Interviewer: The target is Thoeris anti-defense 2-like domain-containing protein: MSKETFDFSEALRRMKEGKKVRRKIFADGTYAYIDKNYLGSEALMYNSIGRAAPVLWLLPEPILATDWEEV

The starting nanobody, numbered sequentially, is: QVQLQESGGGLVQAGGSLRLSCAASGNIFGIEYMGWYRQAPGKERELVAGITSSGSTVYADSVKGRFTISRDNAKNTVYLQMNSLKPEDTAVYYCAVIANISRDRPRLLLYWGQGTQVTVSS

In silico complex, binder last:
């Protein structure tokens, strides 16, 4: 069975449900998720090997990407 | 392997300035993002400023107008110019970098520095 891929809108919906998402361009052990209480608000996090940062998503077009997948 | 080295921290009086540097070295085939984060005792690590490979920047509201992030792509180095420092800026400042670690197929990994202390006295 092929790994399901989806656009950023669906990725965001899944992250709001507590899921982790990634793309092929992410190194192994790397994913995005939402921290529901980062400094008192939700934050879109980029995690590599247990260390996360709230970052701008990588160029050129992460919001337009369609190769998101659930981890 | 990628290594990050922060420098430029220290003790400064309120109203003063510091310039932080973070140099990335190792097997780097591109740097998509460089940022500064800070953590005061008993608090969560927070974004201070970030800069992308295209030069787009983001700043925390608490530092806008006082701090400036920049990068030197030839040196794989990010800087944080911190002006009009306040005691509330006291924290350990960490450099974070998202780097492509593969020549053939992009593989983006987030790296963190060990941190540099900034202390702003009243």
């Amino acid at each position: 069975m092929s790994k399901e891929t989806f656009d950023f809108s669906e990725a965001l919906r899944r992250m709001k449900e507590g899921k982790k998402v990634r793309r092929k361009i992410f190194a192994d052990g790397t994913y995005a998720y939402i921290d529901k209480n980062y400094l008192g608000s939700e934050a879109l996090m980029y995690n590599s090997i247990g260390r996360a940062a709230p970052v701008l998503w990588l160029l050129p077009e992460p919001i337009l990407a369609t190769d998101w997948e659930e981890v | 392997q990628v290594q990050l080295q922060e420098s430029g921290g220290g003790l400064v009086q309120a109203g003063g300035s510091l310039r932080l540097s973070c140099a990335a070295s190792g097997n780097i085939f591109g740097i998509e993002y460089m940022g500064w984060y800070r953590q005061a005792p008993g608090k969560e690590r927070e974004l201070v400023a970030g800069i992308t490979s295209s030069g787009s920047t983001v700043y925390a509201d608490s530092v806008k107008g006082r701090f400036t992030i920049s990068r030197d792509n030839a040196k794989n180095t990010v800087y944080l110019q911190m002006n009009s420092l306040k005691p509330e800026d006291t924290a350990v400042y960490y450099c974070a970098v998202i780097a492509n670690i593969s020549r053939d197929r992009p593989r983006l990994l987030l790296y963190w520095g060990q941190g540099t202390q900034v202390t702003v006295s009243s």

Designer: All structures and binding effects here are a model's predictions, plausible but unmeasured.

Interviewer: Round one is Leu108Tyr, in the binder's CDR3. The leucine rests on target Ile25, and its backbone hydrogen-bonds to target Ile25, Ala27 and Tyr46. What happens?

Designer: It ranks far worse, so the starting design remains our baseline. No reliable binding arrangement emerges, and the old contacts don't explain why.

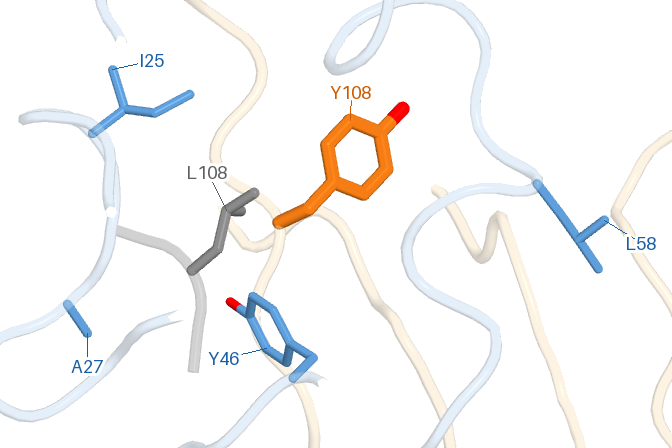
Leu108Tyr near target Ile25, Ala27 and Tyr46, with the old side chain gray, the new one orange and target residues blue. Here and below, any dashes link polar atoms that lie close in one sampled model; the discussion ignores those that don't recur across predictions.

Interviewer: What about Leu109Gly next door, where the leucine lies against target Ala27 and Ser48?

Designer: That is predicted to improve binding and becomes the baseline. Glycine only grazes target Ala27, Thr30 and Ser48. Binder Trp112 gains contact with target Ala52, while binder Leu108 loses its bond to target Tyr46. This spot probably suits a small residue.

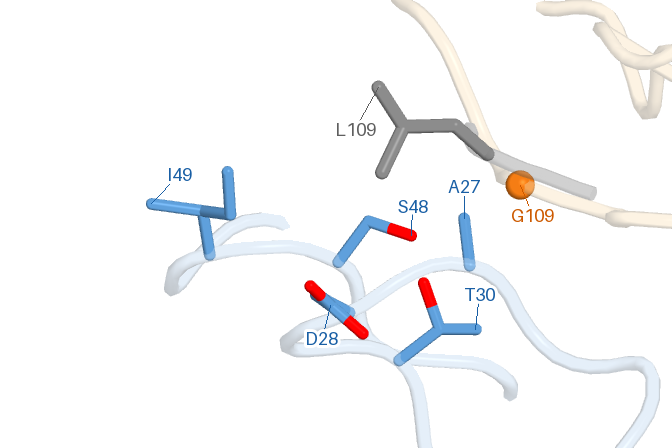
Leu109Gly beside target Ala27, Thr30 and Ser48.

Interviewer: Next is Val58Ile/Asp104Gly/Gly109Pro. The CDR2 valine touches target Trp57 and Leu58, the CDR3 aspartate has no stable partner, and the glycine has those glancing contacts.

Designer: The combination ranks far worse, with no convincing complex. Proline may strain the loop backbone, though the other changes could contribute.

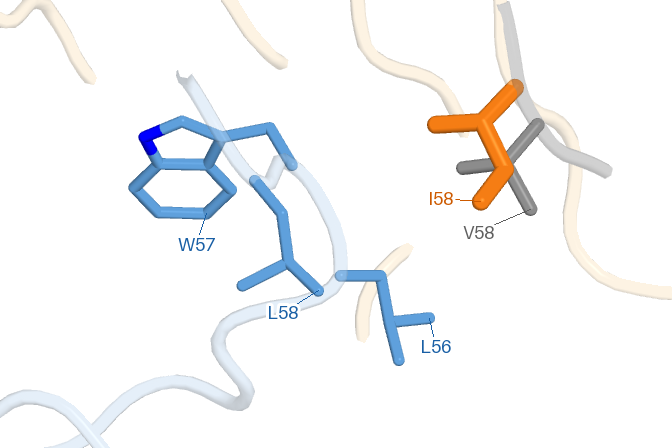
Val58Ile with target Leu56, Trp57 and Leu58.

Interviewer: And Tyr33Asn/Thr52Ser/Arg107Leu? The CDR1 tyrosine meets target Val55 and Leu58, the CDR2 threonine also meets Leu58, and the CDR3 arginine forms a salt bridge with target Asp28.

Designer: It is predicted to impair binding severely, and the binder's placement is uncertain. Losing the aromatic surface or the charge pair could each matter.

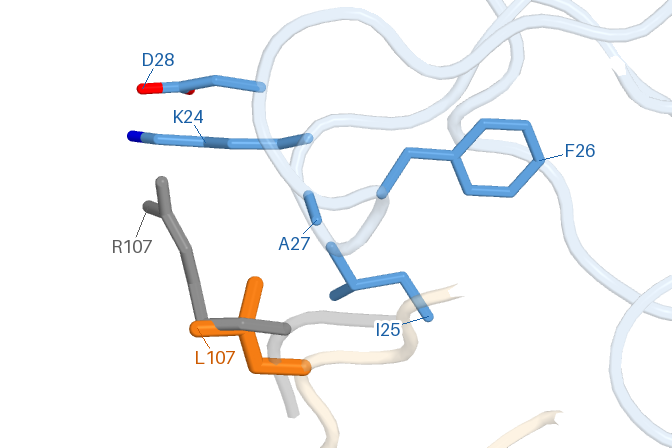
Arg107Leu alongside target residues Lys24 through Asp28.

Interviewer: How does Pro106Tyr fare? This CDR3 proline sits against target Ile25.

Designer: It ranks far worse, leaving no trustworthy interface to inspect. Proline's rigid ring may help shape the loop for the backbone pairing nearby.

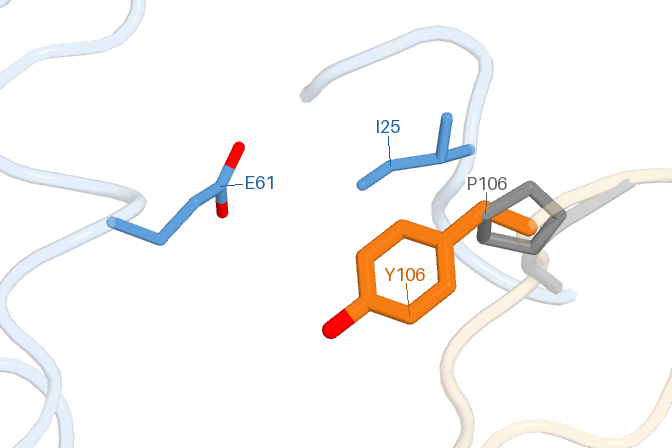
Pro106Tyr with target Ile25 and Glu61.

Interviewer: Round six is Tyr33Phe/Leu108Ala/Gly109Ser. The tyrosine touches target Val55 and Leu58, the leucine pairs with the target backbone at Ile25 and Ala27, and the glycine skims target Ala27, Thr30 and Ser48.

Designer: This too ranks far worse, without a dependable structure. Alanine may sacrifice leucine's packing against target Ile25, but its effect isn't isolated.

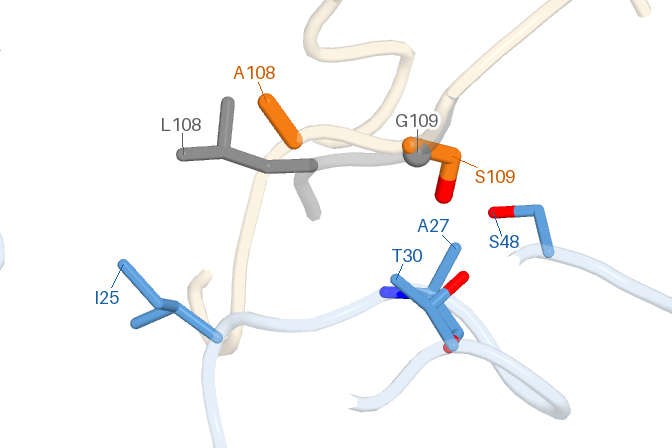
Leu108Ala/Gly109Ser laid onto the earlier design's pose, near target Ile25, Ala27, Thr30 and Ser48.

Interviewer: Then comes Ile98Trp/Arg105Tyr/Leu108Ile, all in CDR3. The isoleucine contacts target Tyr46 and Val55, the arginine has no lasting contact, and the leucine lies on target Ile25.

Designer: The set ranks better and is carried forward. Binder Trp98 reaches target Phe26, Thr30, Tyr46 and Trp57, binder Ile108 preserves the packing and backbone pairing, and binder Tyr105 stays unengaged. Binder Tyr33 picks up target Trp57, while some packing by binder Val58, Leu110 and Trp112 disappears. A broad indole ring plausibly suits that aromatic patch, though the credit belongs to the group.

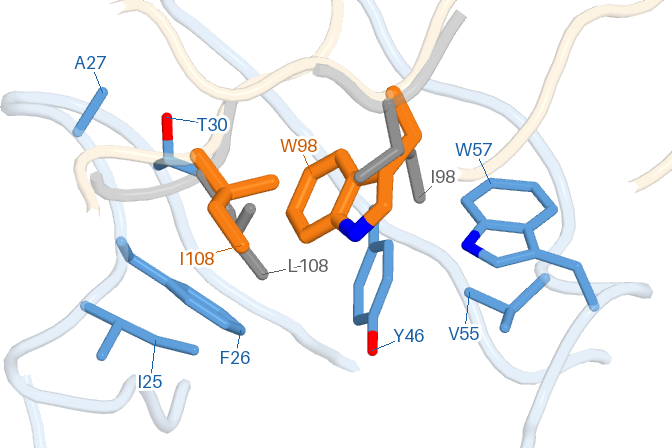
Ile98Trp/Leu108Ile among target Ile25, Phe26, Thr30, Tyr46 and Trp57.

Interviewer: With binder Tyr33 now against target Trp57, what does Tyr33Phe do alone?

Designer: It ranks about the same, so tyrosine stays. Phenylalanine keeps that contact, and binder Tyr37 gains a hydrogen bond to the backbone of target Pro54. The hydroxyl at 33 seems dispensable in this setting.

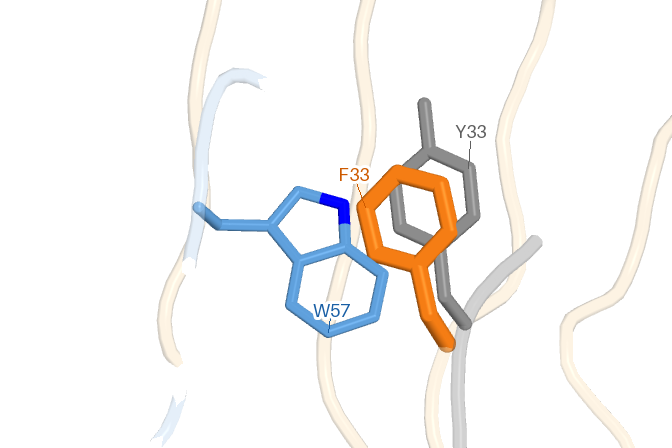
Tyr33Phe next to target Trp57.

Interviewer: And Ile101Thr, at a CDR3 position with no consistent target contact?

Designer: Predicted binding is essentially unchanged, and the baseline stands. Threonine finds no partner either, which probably explains the indifference.

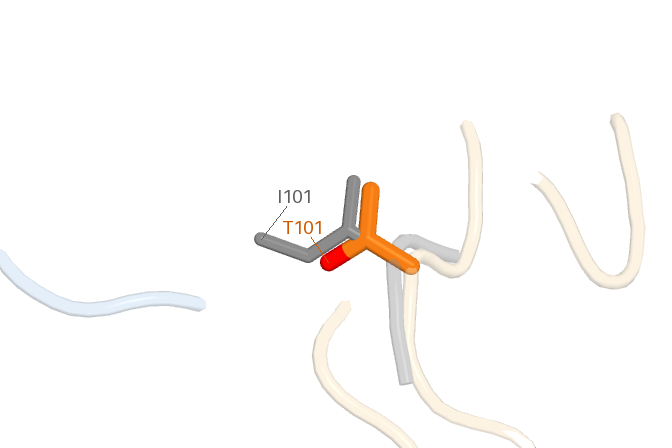
Ile101Thr, with no target residue close enough to draw.

Interviewer: Round ten is Thr52Leu/Asp104Gly/Ile108Trp. The threonine now touches target Trp57, the aspartate remains free, and the isoleucine pairs with target Ile25 and Ala27.

Designer: Together they are predicted to improve binding, giving a new baseline. Leucine and tryptophan keep their predecessors' partners, and glycine has none. Binder Glu32 and Tyr33 gain packing on target Trp57 and Leu56 respectively, and binder Arg45 bonds to the backbone of target Ala52, while binder Tyr37 leaves target Pro54. The larger side chains may bury more nonpolar surface, but their shares can't be separated.

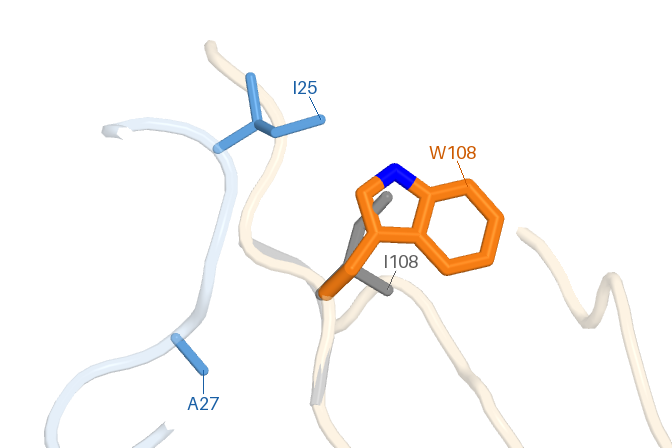
Ile108Trp beside target Ile25 and Ala27.

Interviewer: What of Leu52Met/Trp98Tyr/Leu110Ile? Binder Leu52 touches target Trp57, and binder Trp98 covers the aromatic patch. In CDR3, Leu110 rests on target Ala52 and Ala53, its backbone bonded to target Ser48.

Designer: That ranks worse. Methionine retains target Trp57, but tyrosine reaches only target Tyr46 and Trp57. Isoleucine shifts onto that same pair while keeping its backbone bond. Losing contact with target Phe26 and Thr30 may be part of the cost.

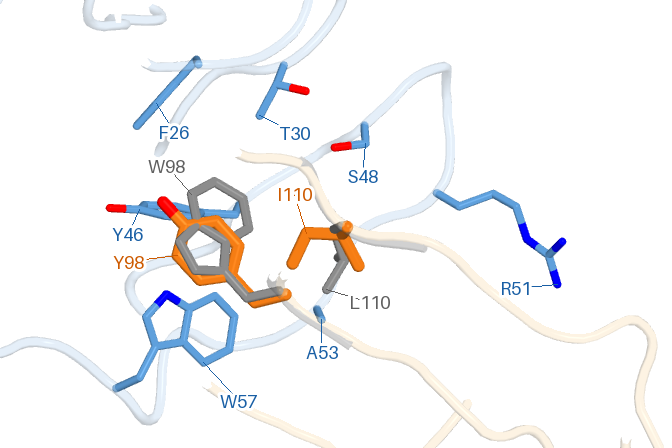
Trp98Tyr/Leu110Ile amid target Phe26, Thr30, Tyr46, Ser48 and Trp57.

Interviewer: Next, Trp98Ile/Tyr105Arg/Trp108Leu restores starting residues. Binder Trp98 spans the aromatic patch, binder Tyr105 now lies on target Lys24 and Ile25, and binder Trp108 also meets Ile25.

Designer: A large impairment of binding is predicted. Isoleucine contacts just target Tyr46 and Val55, arginine bonds to the backbone of target Lys24, and leucine keeps the backbone pairing. Binder Tyr33 slips from target Leu56 and Trp57 to Val55 and Leu58. Collectively, the aromatic rings appear to seat the binder better.

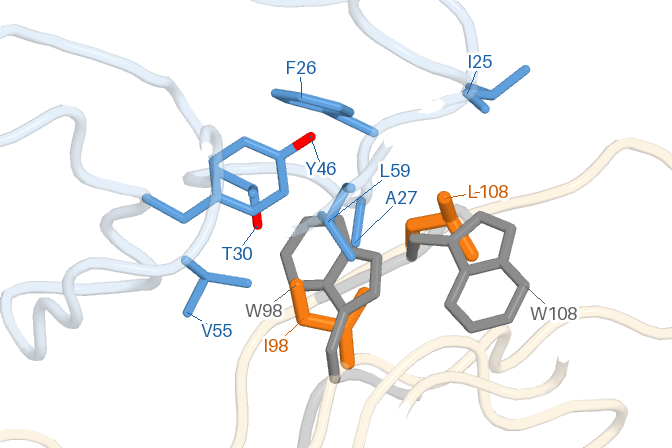
Trp98Ile/Trp108Leu with target Ile25, Phe26, Thr30, Tyr46 and Val55.

Interviewer: How about Tyr33Lys/Leu52Phe/Pro106Gly? On the target, the tyrosine contacts Leu56 and Trp57, the leucine Trp57, and the proline Ile25.

Designer: It ranks far worse. Lysine bonds to the backbone of target Trp57, phenylalanine lies against target Leu56 and Trp57, and glycine merely brushes target Lys24 and Ile25. Binder Glu32 and Trp98 lose target Trp57, and binder Tyr105 loses target Ile25. Reduced packing and a floppier loop are plausible causes.

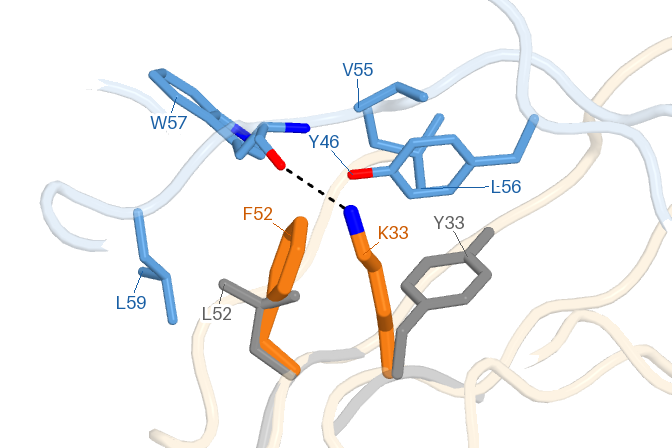
Tyr33Lys/Leu52Phe near target Leu56, Trp57 and Leu59.

Interviewer: Then Tyr33Phe/Arg107Asn/Gly109Leu? The tyrosine has those same partners, the arginine touches target Ala27 and bonds to the backbone of target Lys24, and the glycine skims target Ala27, Thr30 and Ser48.

Designer: Binding is predicted to be greatly impaired, with no credible docking. Tyr33Phe was neutral earlier, so suspicion falls on crowding at 109 or the missing arginine.

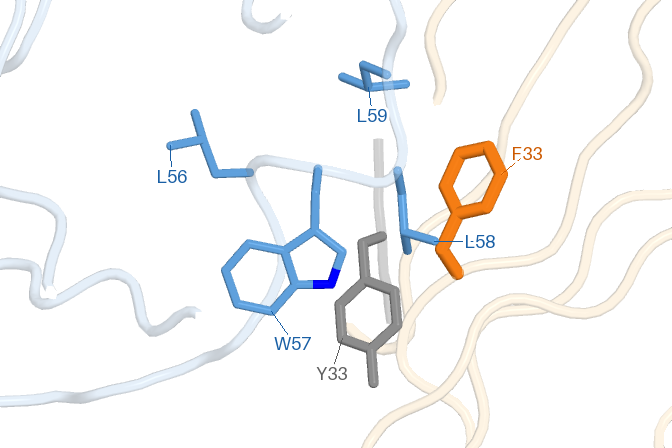
Tyr33Phe alongside target residues Leu56 through Leu59.

Interviewer: And Glu32Leu/Tyr105Pro/Leu110Arg? The CDR1 glutamate touches target Trp57 and Leu59, the tyrosine target Lys24 and Ile25, and the leucine target Ser48, Ala52 and Ala53.

Designer: This ranks far worse, and the model can't place the binder reliably. Arginine may bury a charge against nonpolar surface, or proline may distort CDR3.

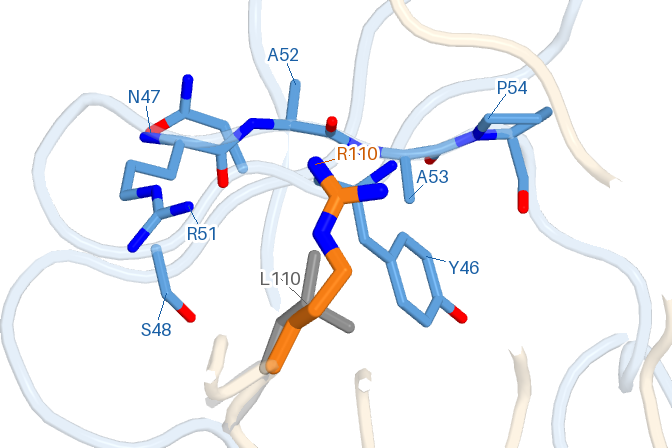
Leu110Arg laid onto the earlier design's pose, near target Tyr46, Ser48, Arg51, Ala52 and Ala53.

Interviewer: Round sixteen is Met34Tyr/Leu52His/Gly109Ser. The CDR1 methionine has no regular partner, the leucine meets target Trp57, and the glycine still grazes target Ala27, Thr30 and Ser48.

Designer: It ranks better and is kept. Serine hydrogen-bonds to target Thr30 and Ser48, histidine rests on target Trp57 and Leu59, and the new tyrosine scarcely reaches target Leu56. Binder Tyr33 gains a bond to that leucine's backbone, and binder Arg45 no longer sits near the like-charged target Arg51. Serine seems to suit a tight polar site, although it also appeared in round six's poorly ranked set and is never tested alone.

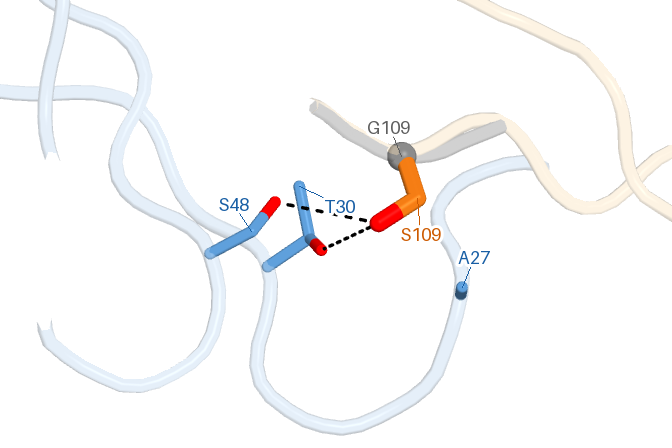
Gly109Ser with target Ala27, Thr30 and Ser48.

Interviewer: Which design is best overall?

Designer: That one, which ranks far better than the start: QVQLQESGGGLVQAGGSLRLSCAASGNIFGIEYYGWYRQAPGKERELVAGIHSSGSTVYADSVKGRFTISRDNAKNTVYLQMNSLKPEDTAVYYCAVWANISRGYPRWSLYWGQGTQVTVSS

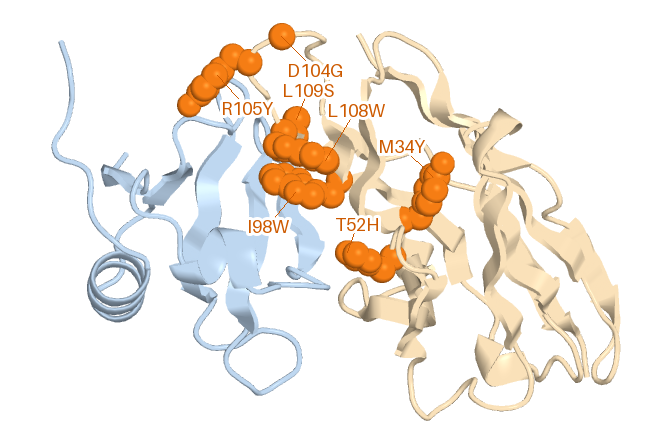
The whole final complex, with the target pale blue, the binder pale orange and side chains that differ from the start as orange spheres.

Interviewer: What does this target want from a binder?

Designer: The predictions favor a CDR3 whose backbone pairs at 108 with target Ile25 and Ala27. Around that anchor they favor aromatics, supported as a group: binder Trp98 on target Phe26, Thr30 and Tyr46, and binder Tyr105 and Trp108 on target Ile25. They also prefer proline at binder 106, glycine or serine at 109, and nonpolar leucine at 110.

Rings at binder 33 and 52 cover target Leu56, Trp57 and Leu59. In the binder framework, Tyr37 and Trp112 meet the target's Arg51 to Pro54 stretch, while Glu44 and Arg45 engage target Leu39 and Tyr38.

The predictions disfavor tyrosine at binder 106 or 108 and leucine at 109. Less certainly, because those changes came in groups, they argue against positive charge at 33 or 110 and proline at 105 or 109.